Reading an antibody interface with a helix-turn-helix protein

The target is a helix-turn-helix type 11 domain-containing protein from Aquimarina, or possibly one domain of it: MDCMIKHIKIIERMDQLIRLQATGAPEKFAKRLEISRTKLYRMIKLMRAFNAPIEYDIAIQSYVYTEAVGFSFGFYIRR

The starting binder is an antibody Fv with a heavy and a light chain: VH: QVELVQSGAEVKKPGESLKISCKGSGYDFTRYFLGWVRQAPGKGLEWMGIIDPDYNVARYSPSFQGQVTISADKSISTAYLQWSSLKASDTAMYYCARGLRYDSDSVFAYWGQGTLVTVSS VL: DIALTQPASVSGSPGQSITISCTGTSSNIGSGDSVSWYQQHPGKAPKLMIYEVSKRPSGVSNRFSGSKSGNTASLTISGLQAEDEADYYCSSPEKGKILVVFGGGTKLTVL

Predicted starting complex, target first:
């Protein structure tokens, strides 16, 4: 259970940096997230399994979303 | 409750520097995007840019790129908008605004009260 | 500079319905479902009234509704009241860019 919460928090941080096209190359991205490069690639794979349209853009050295996407975790009171 | 409190009004001369602030409370400051919006007197709203305050990473509208600096100090839950050399055309109301949800980079649900900046000779 | 087109002003009588239009392009209003509407009373900060085209935040009256068709979004206010007199701005992100564009604003007068 703690592992699941940690993965969700990592994905939330990854999402914020990907949205701003500010991840850097994989080594820099992993360092910012305080995870290994191997863990980073697993997290990218996990996000893609949930249909996140993530690609790496060499020209700007960042992961980007190729389509407009939203995500959220949890429940909220519908008003 | 979510609150954004901005620094007070400023009266400046052209060429002076300025740094205005926006302090967030009632939420995890690091988990939401924070944007800056300009409104010149009698004019409409203009999006200036956005910041991820956890990593202190900002992105700018083309109209403001190189004209201002957006930054944050997450240790005190505060974002900043900064000019190195003010122009008369910088006279405006400046708002900070927080995203609705964690993923909201274009929907601003909570607004500061605004900081009026007046730049005149 | 990119801006969304809104009428400069609209007016209506108490109890009537009015609609404010917001026209952009296929790269902003016409792309995705991310149109927002803001209300601004004189001397006050903007208030989010509608997001994601048609959704209302908590605390916003169901008299406010939003829609879009093609490159034009619409804000409809039913049962017009005096306190609805304000400036209204639409906004949209620009596809493929880290950029939000606003409309020029519409002054609503309640007669």
């Amino acid at each position: 259970m703690d592992c699941m919460i940690k993965h969700i928090k990592i994905i939330e941080r990854m999402d914020q940096l990907i949205r701003l096209q500010a991840t850097g190359a994989p080594e820099k991205f992993a360092k910012r997230l305080e995870i290994s490069r191997t863990k980073l690639y697993r997290m990218i794979k996990l996000m893609r399994a949930f249909n996140a349209p993530i690609e790496y853009d060499i020209a700007i050295q960042s992961y980007v979303y190729t389509e407009a996407v939203g995500f959220s975790f949890g429940f909220y009171i519908r008003r | 409750q979510v609150e954004l409190v901005q620094s007070g009004a400023e009266v400046k001369k052209p060429g002076e520097s300025l740094k205005i602030s926006c302090k967030g409370s009632g939420y995890d400051f690091t988990r939401y995007f924070l944007g800056w919006v300009r409104q010149a007197p009698g004019k409409g709203l203009e999006w200036m840019g956005i910041i991820d305050p956890d990593y202190n990473v900002a992105r700018y509208s083309p109209s403001f790129q190189g004209q201002v600096t957006i930054s944050a100090d997450k240790s005190i839950s505060t974002a900043y908008l900064q000019w190195s050399s003010l122009k008369a055309s910088d006279t405006a109301m400046y708002y900070c605004a927080r995203g609705l949800r964690y993923d909201s980079d274009s929907v601003f649900a909570y607004w500061g009260q605004g900081t009026l900046v007046t730049v005149s000779s | 500079d990119i801006a969304l087109t809104q009428p400069a002003s609209v007016s209506g009588s108490p109890g009537q319905s009015i609609t404010i239009s917001c026209t952009g392009t296929s790269s902003n209003i016409g792309s995705g479902d991310s149109v927002s509407w803001y209300q601004q009373h004189p001397g006050k900060a903007p208030k989010l009234m509608i997001y994601e085209v048609s959704k209302r935040p908590s605390g916003v009256s169901n008299r406010f509704s939003g829609s879009k068709s093609g490159n034009t979004a619409s804000l409809t206010i039913s049962g017009l009241q005096a306190e609805d007199e304000a400036d209204y701005y639409c906004s949209s992100p620009e596809k493929g860019k880290i950029l939000v564009v606003f409309g020029g604003g519409t002054k609503l007068t309640v007669l």

The site combines helical target residues, chiefly from Glu12 to Leu20 and around Arg32, with loop residues including Gln21 and Phe71. The heavy chain supplies most of the contacts. Heavy Arg31 and Asp54 form salt bridges with target Glu12 and Arg13, respectively, and heavy Arg59 hydrogen bonds to the target backbone at Leu20 and Gln21.

Numbering runs sequentially along each chain, without an antibody scheme. Every structure and binding outcome here comes from computation rather than experiment. Each design is made from the running best, initially the starting Fv, and compared with it.

We begin with light S58Q in CDR-L2, where the serine lies against target Arg79. The edit is predicted to be harmless but brings no gain, so it is not kept. Glutamine makes no steady contact with the target, which suggests that the serine's contact is worth little.

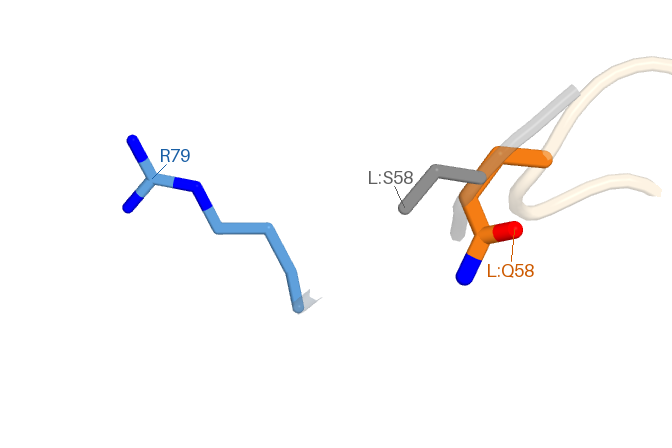
Light S58Q is shown near target Arg79, with the old side chain in gray, the new one in orange and the target in blue. Each close-up shows one of several predicted models, with close polar atoms joined by dashes; the text counts only contacts that most of the models share.

Light S58E puts a negative charge in place of that same serine beside target Arg79. Predicted binding is about the same, and serine stays. Glutamate only grazes the arginine, so a nearby opposite charge does not guarantee a salt bridge.

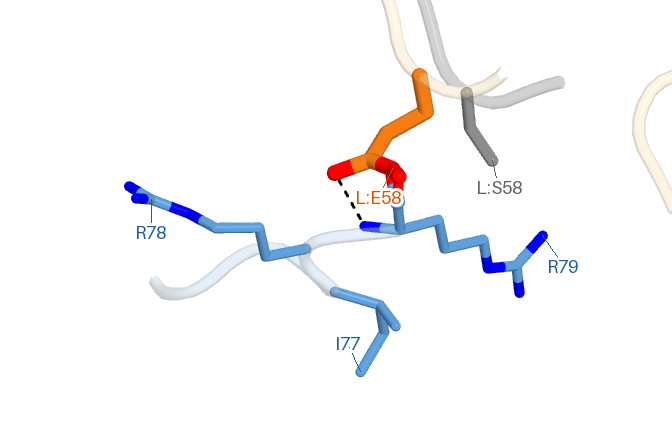
Light S58E is shown with target Ile77, Arg78 and Arg79.

Heavy D103K reverses a charge in CDR-H3. The aspartate rests on target Phe71 and hydrogen bonds to its backbone. The result is a large predicted loss, and the edit is dropped. The model cannot place this complex with confidence, so there are no new contacts to read. One plausible reason is that aspartate can accept a hydrogen bond from a backbone NH, whereas the longer, positive lysine side chain cannot.

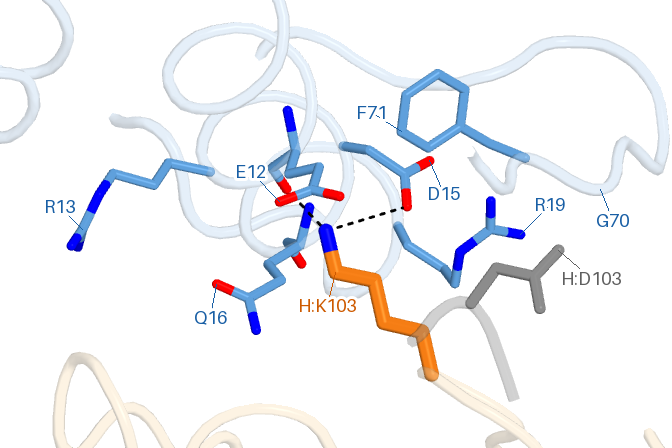
Heavy D103K is shown among target residues including Arg19, Gly70 and Phe71.

Heavy T30I changes a CDR-H1 threonine whose backbone hydrogen bonds to target Arg13. The prediction hardly moves, and threonine remains. Isoleucine only brushes target Arg13 and Gln16, so its added hydrophobic surface seems to find little to cover.

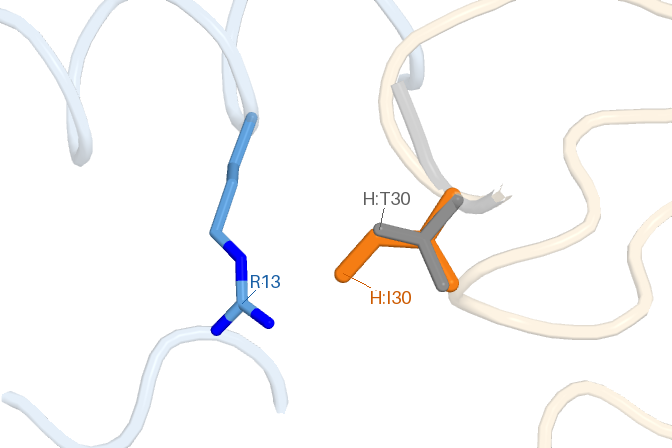
Heavy T30I is shown beside target Arg13.

Heavy T30D replaces the same threonine, with its backbone bond to target Arg13, by an acid. This edit is predicted to be neutral and is set aside. Aspartate makes only glancing contact with target Gln16 and forms no salt bridge with Arg13, which may be why the charge adds nothing.

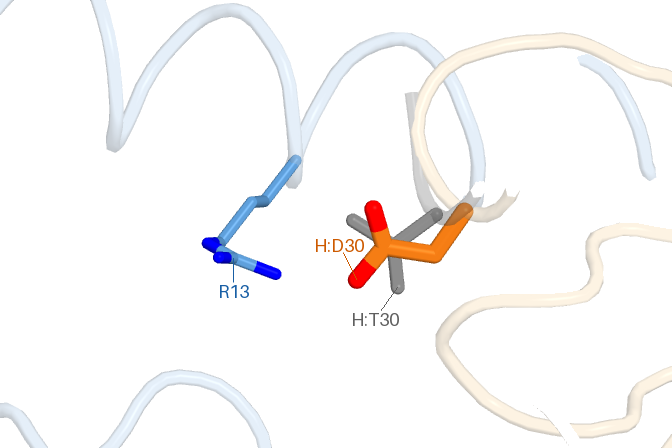
Heavy T30D is shown beside target Arg13.

Heavy D105S removes a charge from CDR-H3, where the aspartate just reaches target Arg19. It is predicted to be harmless, and the running best stands. Serine has no lasting target contact. Unlike nearby heavy Asp103, this acid appears dispensable.

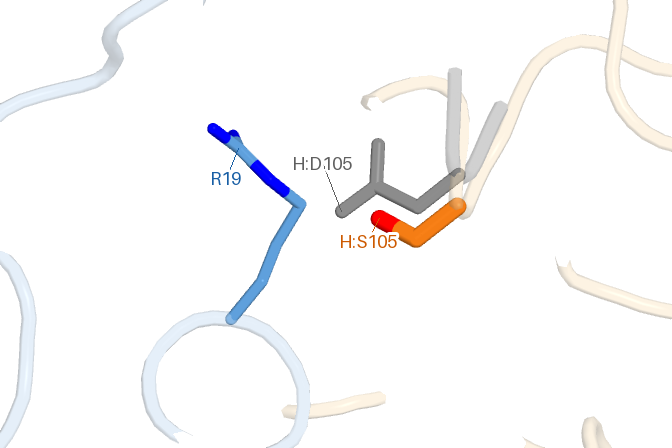
Heavy D105S is shown with target Arg19.

Light S58Y puts an aromatic ring in place of the serine that meets target Arg79. There is no appreciable predicted gain or loss, so serine stays. Tyrosine also lies against Arg79. With small, amide, acidic and aromatic side chains faring alike, this position looks peripheral.

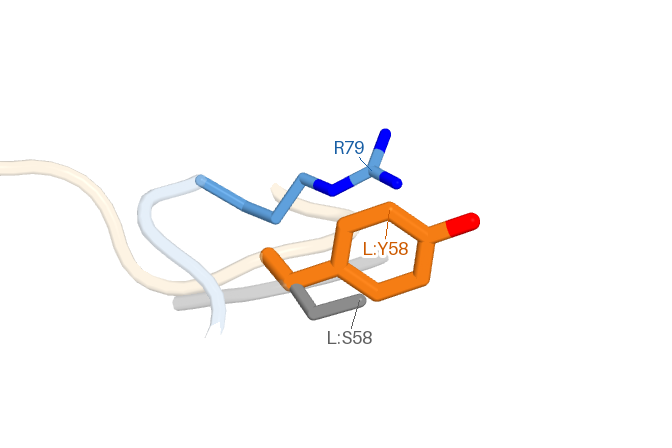
Light S58Y is shown with target Arg79.

Heavy Y55F removes the hydroxyl from a CDR-H2 tyrosine that sits against target Arg13, Leu17 and Arg32. The design is a better predicted binder and becomes the running best. Phenylalanine keeps the same partners. Leucine and the hydrocarbon stems of arginines offer a largely nonpolar surface, which may suit a plain ring better than one whose hydroxyl must shed water. Elsewhere, heavy Lys74 replaces heavy Arg31 as a like charge close to target Arg13, so the effect may not be purely local.

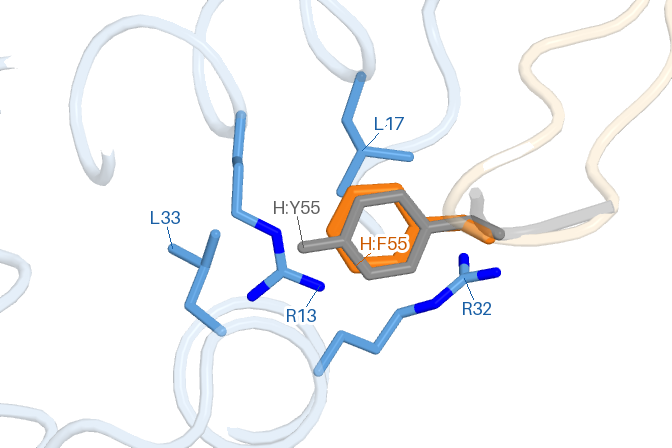
Heavy Y55F is shown with target Arg13, Leu17, Arg32 and Leu33.

Heavy F33L swaps a ring for a branched side chain in CDR-H1, where phenylalanine spans target Gln16, Arg19 and Leu20. The edit is predicted to be harmful and is discarded. Leucine reaches only Leu20, and a backbone hydrogen bond that heavy Thr30 makes to target Gln16 in the running best is lost. Heavy Asp105 now meets target Arg19, but apparently cannot make up for the ring's broad coverage.

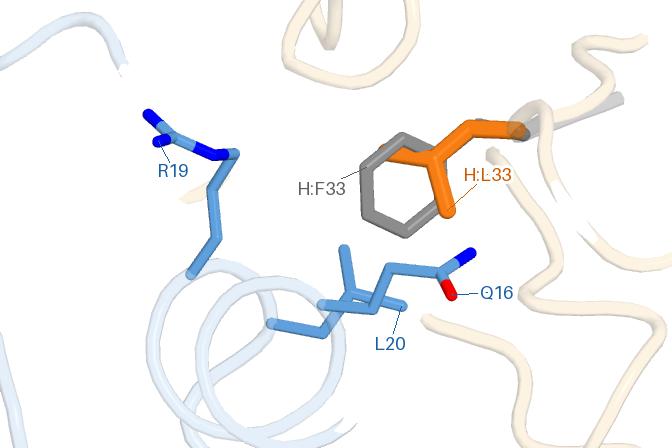
Heavy F33L is shown with target Gln16, Arg19 and Leu20.

Heavy F33H puts a polar ring in place of that phenylalanine over target Gln16, Arg19 and Leu20. Predicted binding holds level, and phenylalanine is retained. Histidine lies against Gln16 and Leu20 and hydrogen bonds to both the side chain and backbone of Gln16, while heavy Thr30 and Asp52 lose their bonds to that glutamine. The new bonds may simply offset the lost contacts. Both rings reach Gln16 and leucine does not, which suggests that this reach matters.

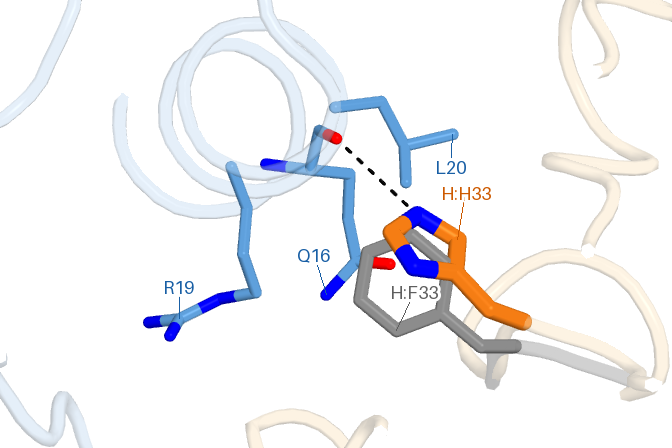
Heavy F33H is shown with target Gln16, Arg19 and Leu20.

Light I98V trims a carbon from a CDR-L3 isoleucine in contact with target Leu20 and Gln21. This is a predicted gain, and the edit joins heavy Y55F in the running best. Valine keeps both partners, the backbone of light Gly96 gains a hydrogen bond to target Gln21, and heavy Asp103 adds contact with target Arg19 and Gly70. Heavy Thr30 loses its bond to target Gln16. The smaller side chain may let the surrounding loops settle closer to the target.

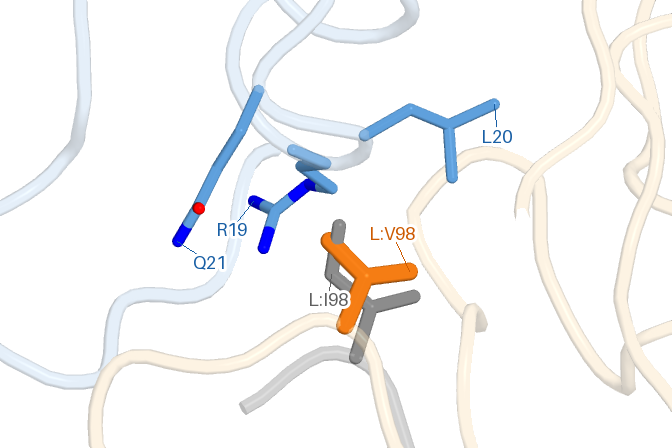
Light I98V is shown with target Arg19, Leu20 and Gln21.

Heavy D103Y replaces the aspartate that now touches target Arg19, Gly70 and Phe71 and still bonds to the Phe71 backbone. The design is a poorer predicted binder, so aspartate stays. Tyrosine leaves those partners to rest on and hydrogen bond with target Gln16, and heavy Asp52 loses its own bond there. New contacts from heavy Phe55 and Asp105 do not rescue the design. Together with the lysine result, this suggests that the target loop needs a compact hydrogen bond acceptor.

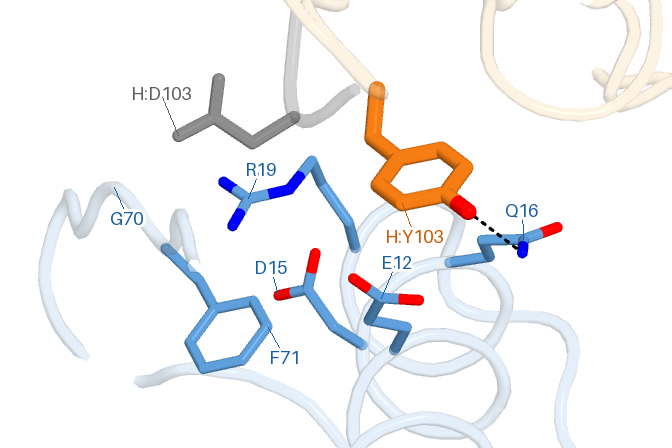
Heavy D103Y is shown among target residues including Gln16, Arg19, Gly70 and Phe71.

Heavy F55M substitutes a flexible hydrophobic chain for the ring against target Arg13, Leu17 and Arg32. A predicted loss follows, and phenylalanine remains. Methionine touches the same residues, and heavy Val57 gains contact with target Leu17. However, heavy Asp52 loses its bond to target Gln16, and heavy Asp103 its contact with target Arg19. Methionine's partners alone do not explain the result, though a flat, rigid ring may fit them more snugly.

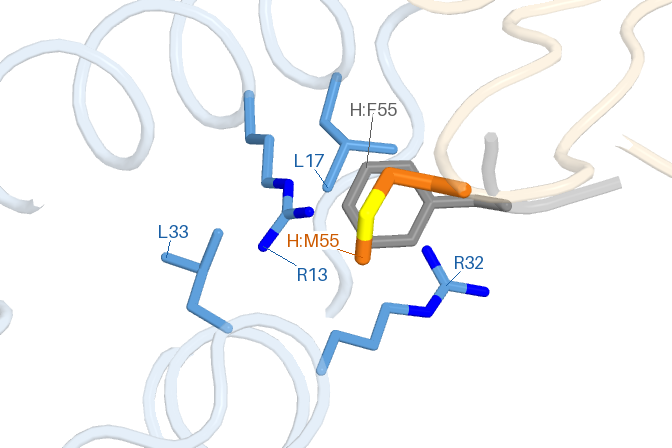
Heavy F55M is shown with target Arg13, Leu17, Arg32 and Leu33.

Heavy D52S shortens and neutralizes a CDR-H2 aspartate that presses on target Gln16 and hydrogen bonds to it. The edit is predicted to be helpful and is carried forward with heavy Y55F and light I98V. Serine keeps the hydrogen bond without the packing. Heavy Thr30 regains its backbone bond to target Gln16 and heavy Val57 meets target Leu17, although heavy Asp103 loses contact with target Arg19. A small hydroxyl probably serves the glutamine with less crowding and without the cost of burying a charge.

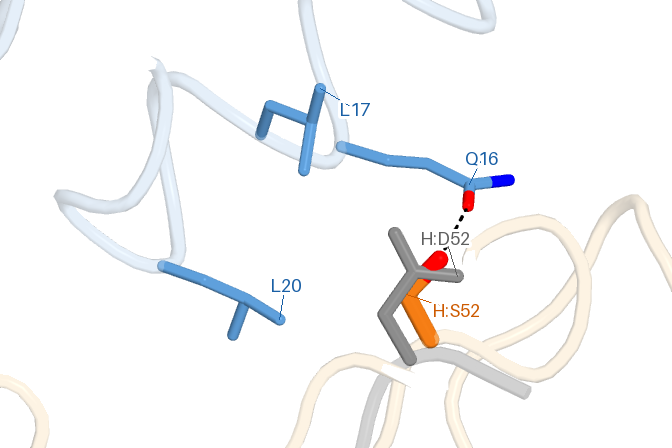
Heavy D52S is shown with target Gln16, Leu17 and Leu20.

Heavy D28T changes a CDR-H1 aspartate that has no consistent target contact. Predicted binding is essentially unchanged, and the edit is not adopted. Threonine also fails to engage the target, so the position probably lies outside the working interface.

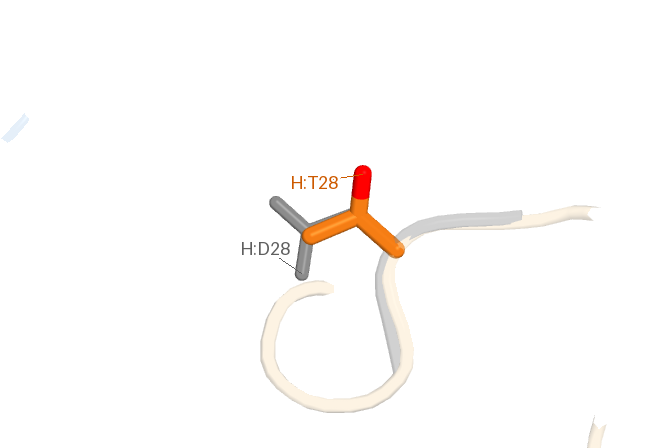
Heavy D28T is shown with no target residue close enough to draw.

Light K97L makes a CDR-L3 position hydrophobic where lysine skims target Gln21. The edit is predicted to be harmless, leaving the running best as it is. Leucine touches Gln21 just as lightly, presumably burying too little surface to matter.

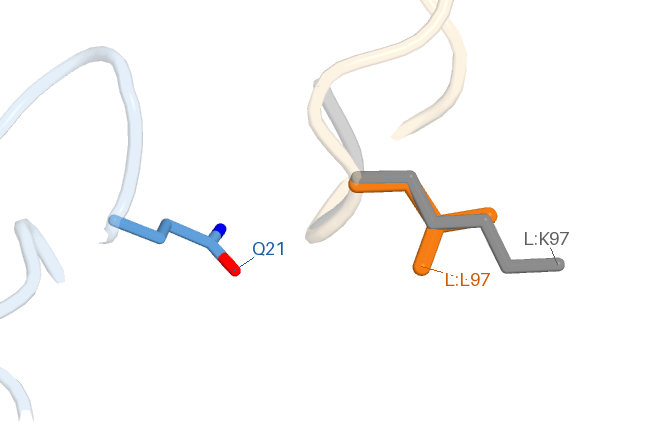
Light K97L is shown beside target Gln21.

Heavy T30H returns to the threonine whose backbone now bonds to target Gln16. The design is neither a better nor a poorer predicted binder, and threonine stays. Histidine preserves the bond, as one might expect of a main-chain interaction. The backbone of heavy Arg31 also bonds to target Gln16, without evident benefit.

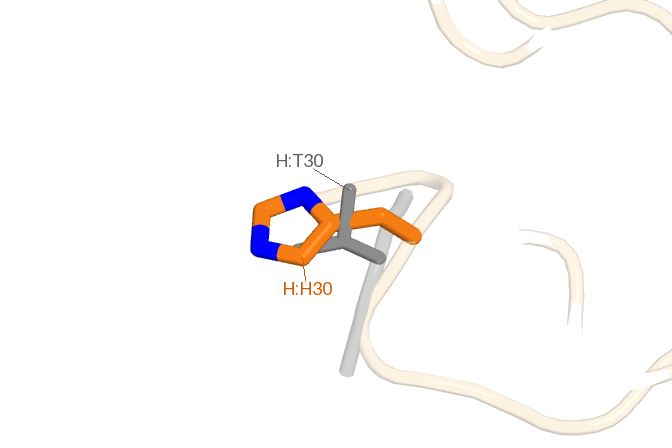
Heavy T30H is shown with no target residue close enough to draw.

Heavy T30K gives a positive charge to that same position, with its backbone bond to target Gln16. The predicted effect is neutral, and the edit is left out. Lysine scarcely reaches Gln16, but the backbone of heavy Arg31 bonds to it instead, and heavy Asp103 gains a salt bridge with target Arg19. These shifts may balance out, and none of the side chains tried at heavy position 30 seems to matter much.

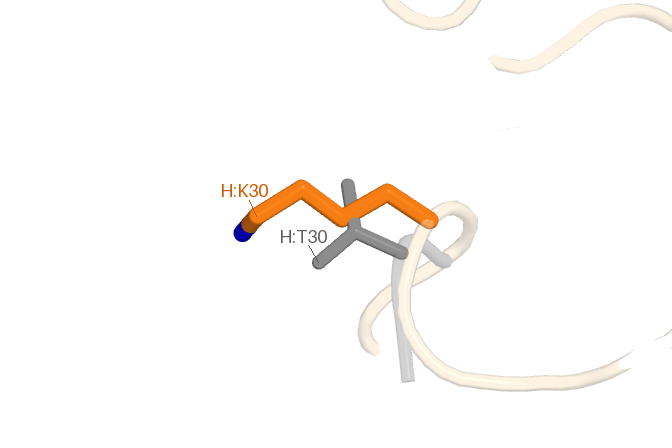
Heavy T30K is shown with no target residue near enough to appear.

The best design overall carries heavy D52S, heavy Y55F and light I98V. It is a far better predicted binder than the start, and its interface is modelled with confidence: VH: QVELVQSGAEVKKPGESLKISCKGSGYDFTRYFLGWVRQAPGKGLEWMGIISPDFNVARYSPSFQGQVTISADKSISTAYLQWSSLKASDTAMYYCARGLRYDSDSVFAYWGQGTLVTVSS VL: DIALTQPASVSGSPGQSITISCTGTSSNIGSGDSVSWYQQHPGKAPKLMIYEVSKRPSGVSNRFSGSKSGNTASLTISGLQAEDEADYYCSSPEKGKVLVVFGGGTKLTVL

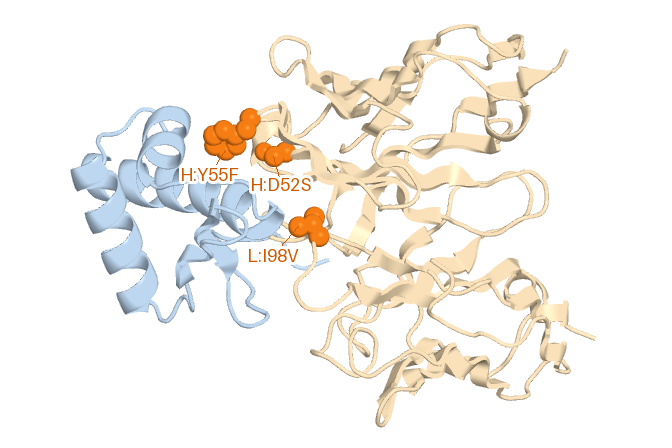
The whole final complex is shown with the target in pale blue, the binder in pale orange and the side chains changed by heavy D52S, heavy Y55F and light I98V as orange spheres.

Against this target, the predictions favor rings on the helical surface. Heavy position 55 does best with phenylalanine, which in the best design covers target Arg13, Leu17, Arg32 and Leu33. Heavy position 33 takes phenylalanine or histidine over target Gln16 and Leu20. Compact side chains are favored around them: serine at heavy 52 to hydrogen bond with target Gln16, valine at light 98 against target Leu20 and Gln21, and aspartate at heavy 103 to hold the backbone of target Phe71. The salt bridges of heavy Arg31 and Asp54 and the bonds from heavy Arg59 to the target backbone persist, though no edit tests their worth.

The predictions argue against lysine or tyrosine at heavy 103, and against trading the rings for leucine at heavy 33 or methionine at heavy 55. Edits at heavy 28, 30 and 105 and light 58 and 97 make little difference. The predicted gains come from small trims to residues already on the target, each keeping its main partners while shedding a hydroxyl, a carbon or a charge.